# Mutating a nanobody against a YHS domain protein

The target is a YHS domain protein from an Anaerolineales bacterium.

Target sequence: MSQLNLANNLAVHGYDVVAYFDNTPKVGDPVLSVEHGGAVYYFANADNKQRFEANPAQFVPAYGGWCAYAMSEGKQFDIDPRSFKIVNGRLHLFYDGVGGRTIDFWNESEVDRIKKAEAVWQNN

Starting nanobody, numbered sequentially rather than by an antibody scheme: QVQLVESGGGLVQAGASLRLSCAASGSSSNSILLSAGWYRQAPGKQRELVAAIRIGNGKTNYADSVKGRFTISRDRAKNMVYLQMNSLKPEDTAVYYCNFIYLGDGGVRQSWGQGTQVTVSS

Here is the predicted structure of the unmutated complex.
């Protein structure tokens, strides 16, 4: 398995991965947590925790939670949990920080970027 | 830090061609080149964009004054960006600077070359 983007085992900077599918990034509560696949996930409410437990594969971020654009270039960069896109039913996360944001470059060539990122991730 | 090595400037007659090259080096294994460009500055004028290219998809943008005469291109394998300058005019006389925008450990950063003089005589 490829290396996951974690900080002290915590995924997505503690943001609720289910909340993204309601198009609203939310900070999770450490009291509402699930361990899955070597990562800890926090949830903003009990309902989202239950939804994750029922089907974790639906909600775990693409590419181990690394920046999707950087993955398409064969690199691992951390993300801003508020910089996201749902692509083919999967949460994609992006670097957004000093000097710019990679989601803009992703959006210019999304079909090609998906193909490249999938290829890189599968070969890890 | 990405470091830039420029070449190709010089003195030429109007109507001639020159090719500028810019090599990006010193990239860490975890750096991503995002875009590159050529800018120029003539005496007494502000620096202006001449041409830009997205490293990943090759999309280009040109100043109106150079469209049809200048072509920007890149070689991703060599981390090179080029400016082919055809049908040069005295008005193209300037110091030309290459620029790279990249994602590195400190975020999205820019690097600039020291500039190369292009002089076009009539």
């Amino acid at each position: 398995m490829s290396q996951l983007n974690l900080a002290n085992n915590l995924a997505v900077h503690g943001y609720d991965v289910v909340a993204y599918f309601d198009n609203t990034p939310k900070v999770g509560d450490p009291v509402l947590s699930v361990e899955h696949g070597g990562a800890v996930y926090y949830f903003a409410n009990a309902d989202n925790k239950q939804r994750f437990e029922a089907n974790p594969a639906q909600f775990v971020p693409a590419y181990g939670g690394w920046c999707a654009y950087a993955m398409s270039e064969g690199k691992q960069f951390d993300i801003d949990p508020r910089s996201f896109k749902i692509v083919n039913g999967r949460l994609h996360l992006f670097y957004d920080g000093v000097g710019g944001r990679t989601i803009d470059f992703w959006n210019e060539s999304e079909v090609d970027r998906i193909k490249k990122a999938e290829a890189v991730w599968q070969n890890n | 830090q990405v470091q830039l090595v420029e070449s190709g400037g010089g003195l030429v007659q109007a109507g001639a061609s020159l090719r500028l090259s810019c090599a990006a080096s010193g990239s860490s294994s975890n750096s991503i080149l995002l875009s590159a460009g050529w800018y120029r500055q003539a005496p007494g004028k502000q620096r202006e964009l001449v041409a830009a290219i997205r490293i990943g998809n090759g999309k280009t943008n040109y100043a109106d004054s150079v469209k049809g005469r200048f072509t920007i291109s890149r070689d991703r394998a060599k981390n090179m960006v080029y400016l082919q300058m055809n049908s040069l005019k005295p008005e193209d006389t300037a110091v030309y600077y290459c620029n790279f925008i990249y994602l590195g450990d400190g975020g999205v950063r820019q690097s600039w070359g020291q500039g190369t003089q292009v002089t076009v005589s009539s």

All structures and effects described here come from computation, and none from experiment.

## Round 1: S29A+I101K

Problem: What happens when binder Ser29 in CDR1 becomes alanine and Ile101 in CDR3 becomes lysine?

Solution: The pair is predicted to stabilize the complex and becomes the current lead. Ala29 keeps the backbone hydrogen bond to target Lys75, which needs no serine hydroxyl. Ile101 had no steady partner, whereas Lys101 grazes target Gly99 and Phe105. Binder Val108 loses its backbone hydrogen bond with target Val98. These contacts do not explain the gain, and neither mutation can be credited alone.

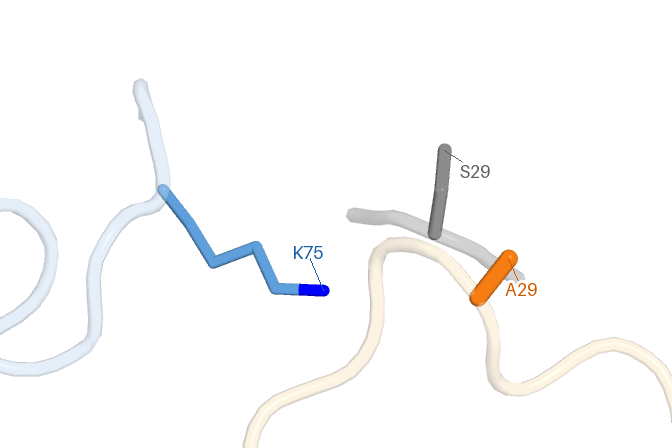
S29A beside target Lys75, with the old side chain gray, the new one orange and the target blue. Throughout, dashed lines are the polar contacts of just the one model drawn; only those that persist from model to model count as bonds in the text.

## Round 2: G56Y

Problem: Can tyrosine replace Gly56 in the binder's CDR2?

Solution: The calculation strongly disfavors it. Gly56 only brushes target Arg113, and the variant cannot be placed reliably. Perhaps this spot lacks room for a side chain, or the loop needs glycine's backbone freedom.

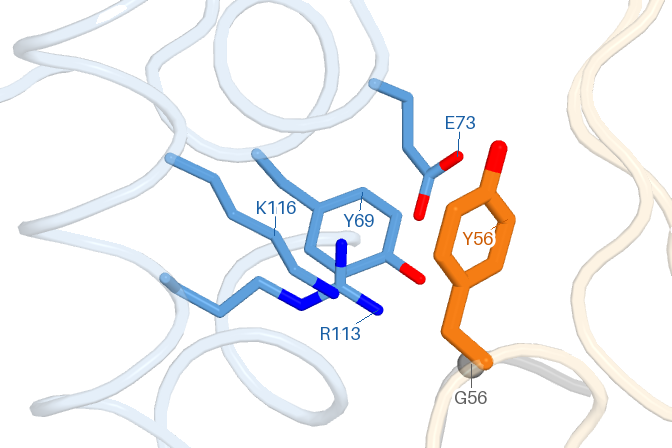
G56Y laid onto the earlier pose, with target Tyr69, Glu73, Arg113 and Lys116.

## Round 3: L34V+G56A

Problem: What about a smaller alanine at binder position 56, with valine replacing Leu34 in CDR1?

Solution: A large destabilization is predicted, with no dependable pose. Leu34 rests against target Tyr69 and Phe105, which shorter valine may struggle to reach, although losing Gly56 could also be responsible.

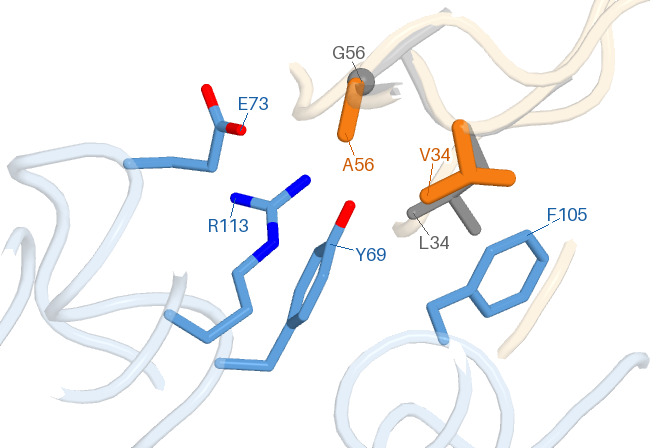
L34V+G56A laid onto the earlier pose, with target Tyr69, Glu73, Phe105 and Arg113.

## Round 4: G56Q+V108T

Problem: How does the binder fare with glutamine at 56 and threonine at 108 in CDR3?

Solution: The pair is strongly disfavored, and its placement is uncertain. Val108 lies against target Tyr95, Gly99 and Gly100, where threonine would put a hydroxyl in place of a methyl. That may hurt packing, but Gly56 is again missing, so the cause is unresolved.

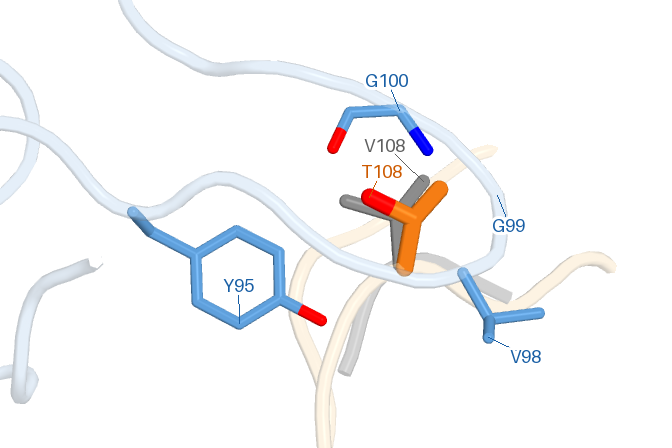
V108T laid onto the earlier pose, with target Tyr95, Val98, Gly99 and Gly100.

## Round 5: S31V+G107V

Problem: What do valines do in place of binder Ser31 in CDR1 and Gly107 in CDR3?

Solution: They are predicted to destabilize the complex greatly, and no trustworthy pose emerges. Ser31 only skims target Lys75, as Gly107 does target Tyr95, so contacts explain little. A branched side chain might distort either loop.

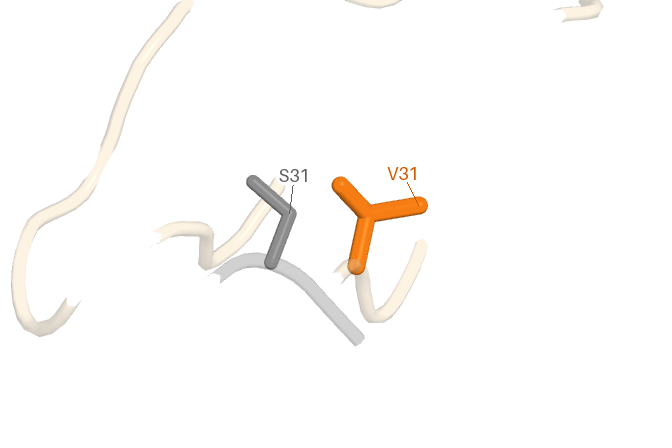
S31V, with no target residue near enough to draw.

## Round 6: N57L

Problem: Can leucine stand in for Asn57 in the binder's CDR2?

Solution: It is heavily disfavored by the calculation, leaving the binding geometry unclear. Asn57 hydrogen-bonds to target Ser109. Leucine is similar in size but has no polar side-chain atoms, which suggests that hydrogen bonding matters here.

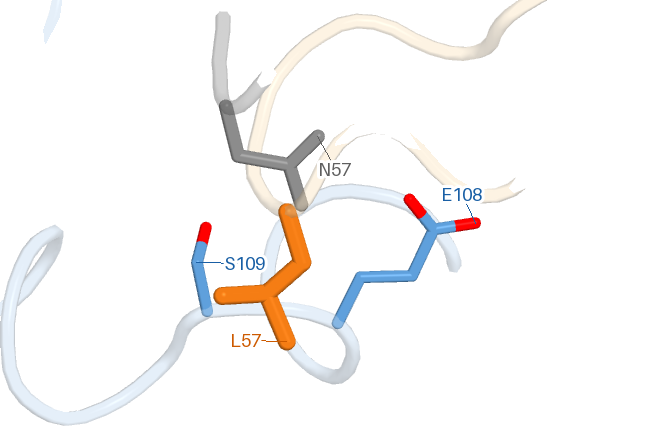
N57L with target Glu108 and Ser109.

## Round 7: V108I

Problem: What follows from lengthening binder Val108 to isoleucine?

Solution: The mutation is favored and joins the current lead. Ile108 still packs against target Tyr95, Gly99 and Gly100, while valine's backbone hydrogen bond to target Tyr95 gives way to a restored backbone bond with target Val98. The extra carbon plausibly fits this surface better, since glycines allow close approach.

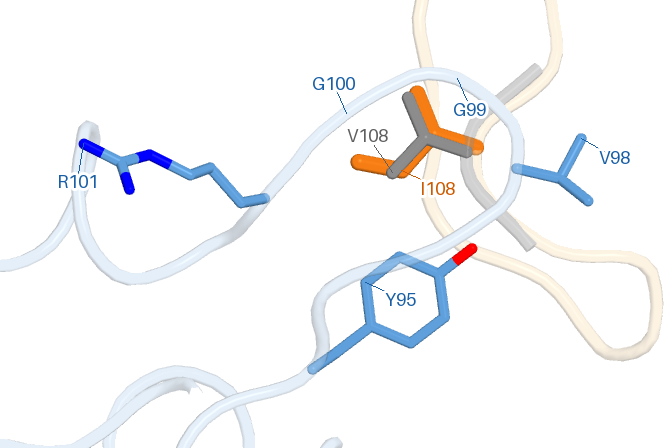
V108I with target Tyr95, Val98, Gly99, Gly100 and Arg101.

## Round 8: N57R+G104N

Problem: Suppose binder Asn57 becomes arginine and Gly104 in CDR3 becomes asparagine. What changes?

Solution: The complex is predicted to be much less stable. Arg57 lies against target Asp112, giving up the bond to target Ser109, while Asn104 grazes target Phe77 as glycine did. Binder Ile55 gains a backbone hydrogen bond to target Arg113, but binder framework Arg76 loses its salt bridge with target Glu73 and leaves target Lys116. The nanobody may have shifted at a net cost.

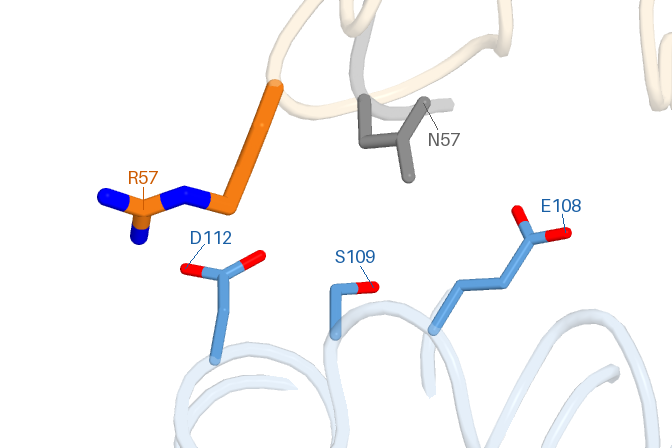
N57R with target Glu108, Ser109 and Asp112.

## Round 9: N57H

Problem: How does histidine do at binder position 57?

Solution: Predicted stability is essentially unchanged, and the current lead keeps Asn57. His57 trades the hydrogen bond to target Ser109 for one to target Glu108 and packs against both. One local polar contact apparently substitutes for another.

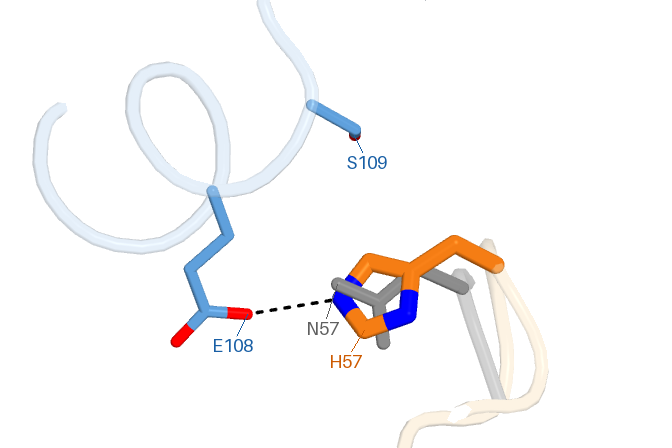
N57H with target Glu108 and Ser109.

## Round 10: N57L+K59R

Problem: What if leucine at binder position 57 comes with arginine replacing Lys59, also in CDR2?

Solution: The calculation strongly disfavors the combination. Lys59 had no steady contact, whereas Arg59 forms a salt bridge with target Glu108. Leu57 meets target Ser109 and Asp112 without a hydrogen bond. Binder Ile55 and Arg76 change as in round 8, losing the bridge to target Glu73. A new salt bridge evidently need not improve the whole interface.

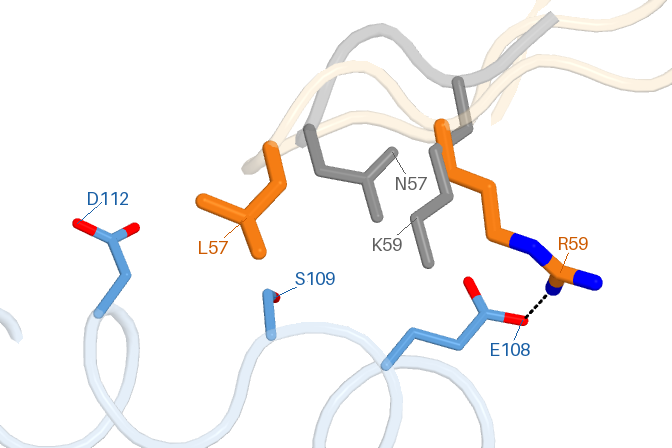
N57L+K59R with target Glu108, Ser109 and Asp112.

## Round 11: I32W

Problem: Does tryptophan suit the place of Ile32 in the binder's CDR1?

Solution: It is predicted to destabilize the complex severely, and no reliable arrangement is found. Ile32 nestles among target Ala70, Glu73, Lys75 and Phe77, a space probably too tight for an indole ring.

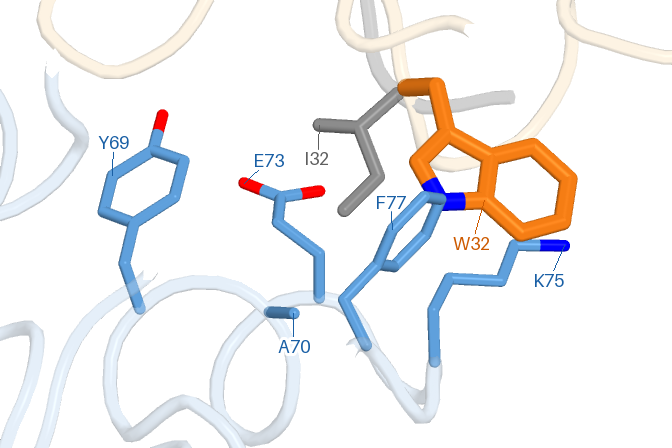
I32W laid onto the earlier pose, with target Tyr69, Ala70, Glu73, Lys75 and Phe77.

## Round 12: S31Y+R54Y

Problem: What comes of tyrosines replacing binder Ser31 and, in CDR2, Arg54?

Solution: The pair is disfavored. Tyr31, like serine, hardly reaches target Lys75. Tyr54 preserves packing against target Phe105 and Glu108 but lacks the charge for arginine's salt bridge to that glutamate. Binder Asn57 also loses its bond to target Ser109. These polar losses are a likely cause, though neither mutation is tested alone.

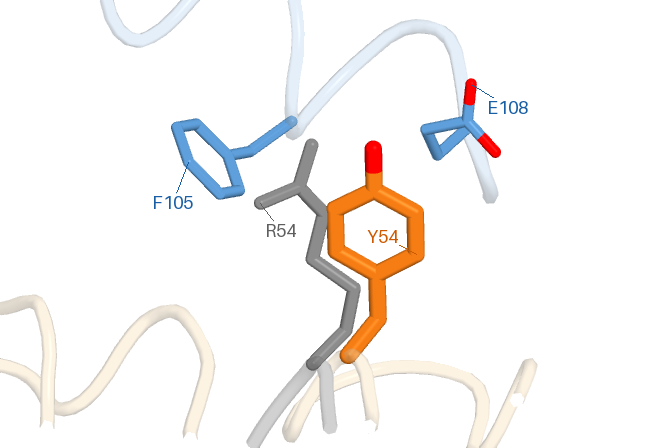
R54Y with target Phe105 and Glu108.

## Round 13: L34F

Problem: How does phenylalanine compare with binder Leu34?

Solution: The calculation disfavors it by a wide margin and settles on no clear pose. Target Tyr69 and Phe105 might seem to invite another ring, but a rigid aromatic probably cannot fit where leucine does.

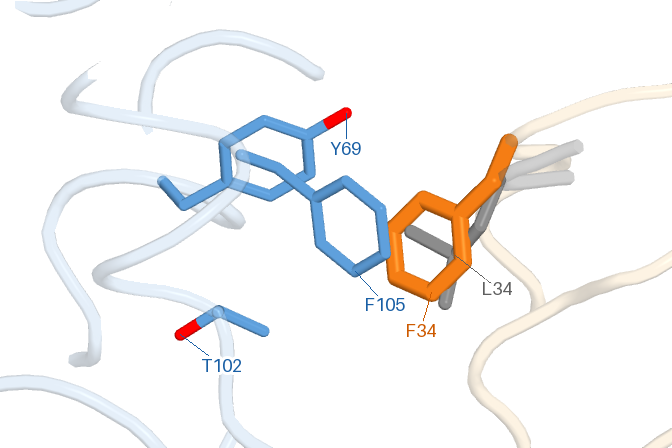
L34F with target Tyr69, Thr102 and Phe105.

## Round 14: R54W+K59H

Problem: What happens with tryptophan at binder position 54 and histidine at 59?

Solution: Strong destabilization is predicted, without a credible pose. Arg54 pairs with target Glu108 while Lys59 has no regular partner, so removing that salt bridge is a plausible but unproven cause.

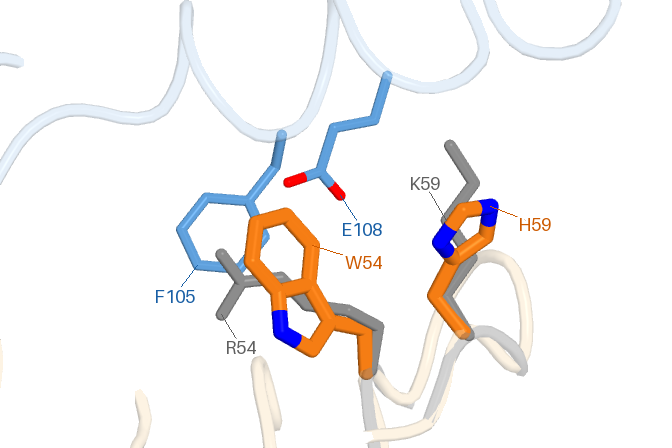
R54W+K59H laid onto the earlier pose, with target Phe105 and Glu108.

## Round 15: G104P+I108V

Problem: What if binder Gly104 becomes proline while Ile108 returns to valine?

Solution: This is strongly disfavored, and the variant's position is uncertain. The reversion removes the side chain favored against target Tyr95, Gly99 and Gly100. Proline may also strain CDR3 where glycine brushes target Phe77.

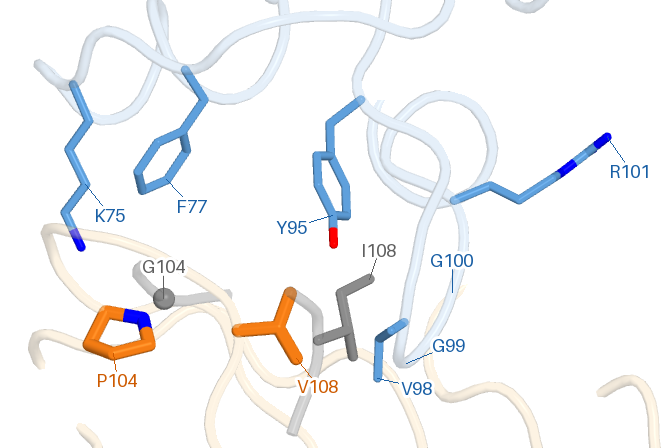
G104P+I108V with target Lys75, Phe77, Tyr95, Val98, Gly99, Gly100 and Arg101.

## Round 16: L34M

Problem: Can methionine take over from binder Leu34?

Solution: The calculation finds little difference, so Leu34 stays. Met34 keeps the packing against target Tyr69 and Phe105, probably because its flexible chain adapts. Binder Asn30 and Ile32 gain contacts with target Lys75 and Tyr69, respectively, without evident benefit.

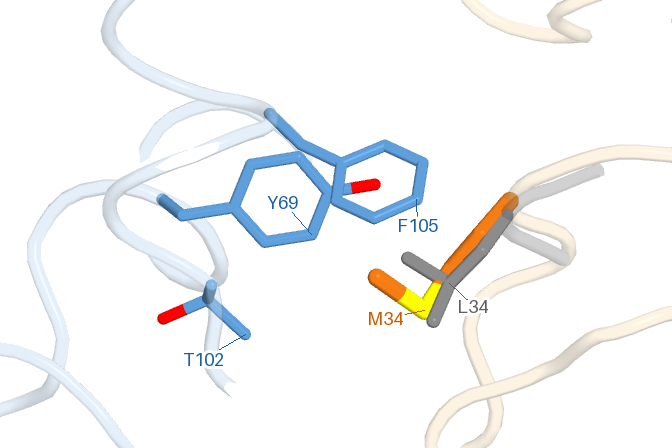
L34M with target Tyr69, Thr102 and Phe105.

## What this target wants from a binder

The best design carries S29A+I101K+V108I. It is strongly favored over the starting nanobody, and its interface is predicted with confidence.

Final sequence: QVQLVESGGGLVQAGASLRLSCAASGSSANSILLSAGWYRQAPGKQRELVAAIRIGNGKTNYADSVKGRFTISRDRAKNMVYLQMNSLKPEDTAVYYCNFKYLGDGGIRQSWGQGTQVTVSS

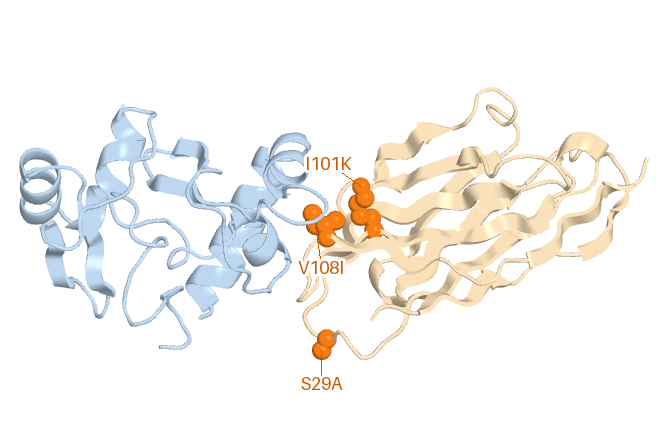
The final complex, with the target pale blue, the binder pale orange and side chains that differ from the start as orange spheres.

The predictions favor medium-sized nonpolar side chains against the target's aromatic residues: binder Ile32 by target Phe77, leucine or methionine at 34 by target Tyr69 and Phe105, and Ile108 by target Tyr95 and the nearby glycines. Binder Asn30 and Leu103 also meet target Phe77, but neither is varied.

On the polar side, they favor keeping binder Arg54 opposite target Glu108, with a hydrogen-bonding asparagine or histidine at 57. The bridge from binder Arg76 to target Glu73 seems worth preserving, on indirect evidence.

The calculations argue against aromatic bulk at binder positions 32 and 34, and against leucine at 57. They also favor leaving the binder's Gly56 alone, and perhaps Gly104 and Gly107, whose replacements appear only alongside other mutations.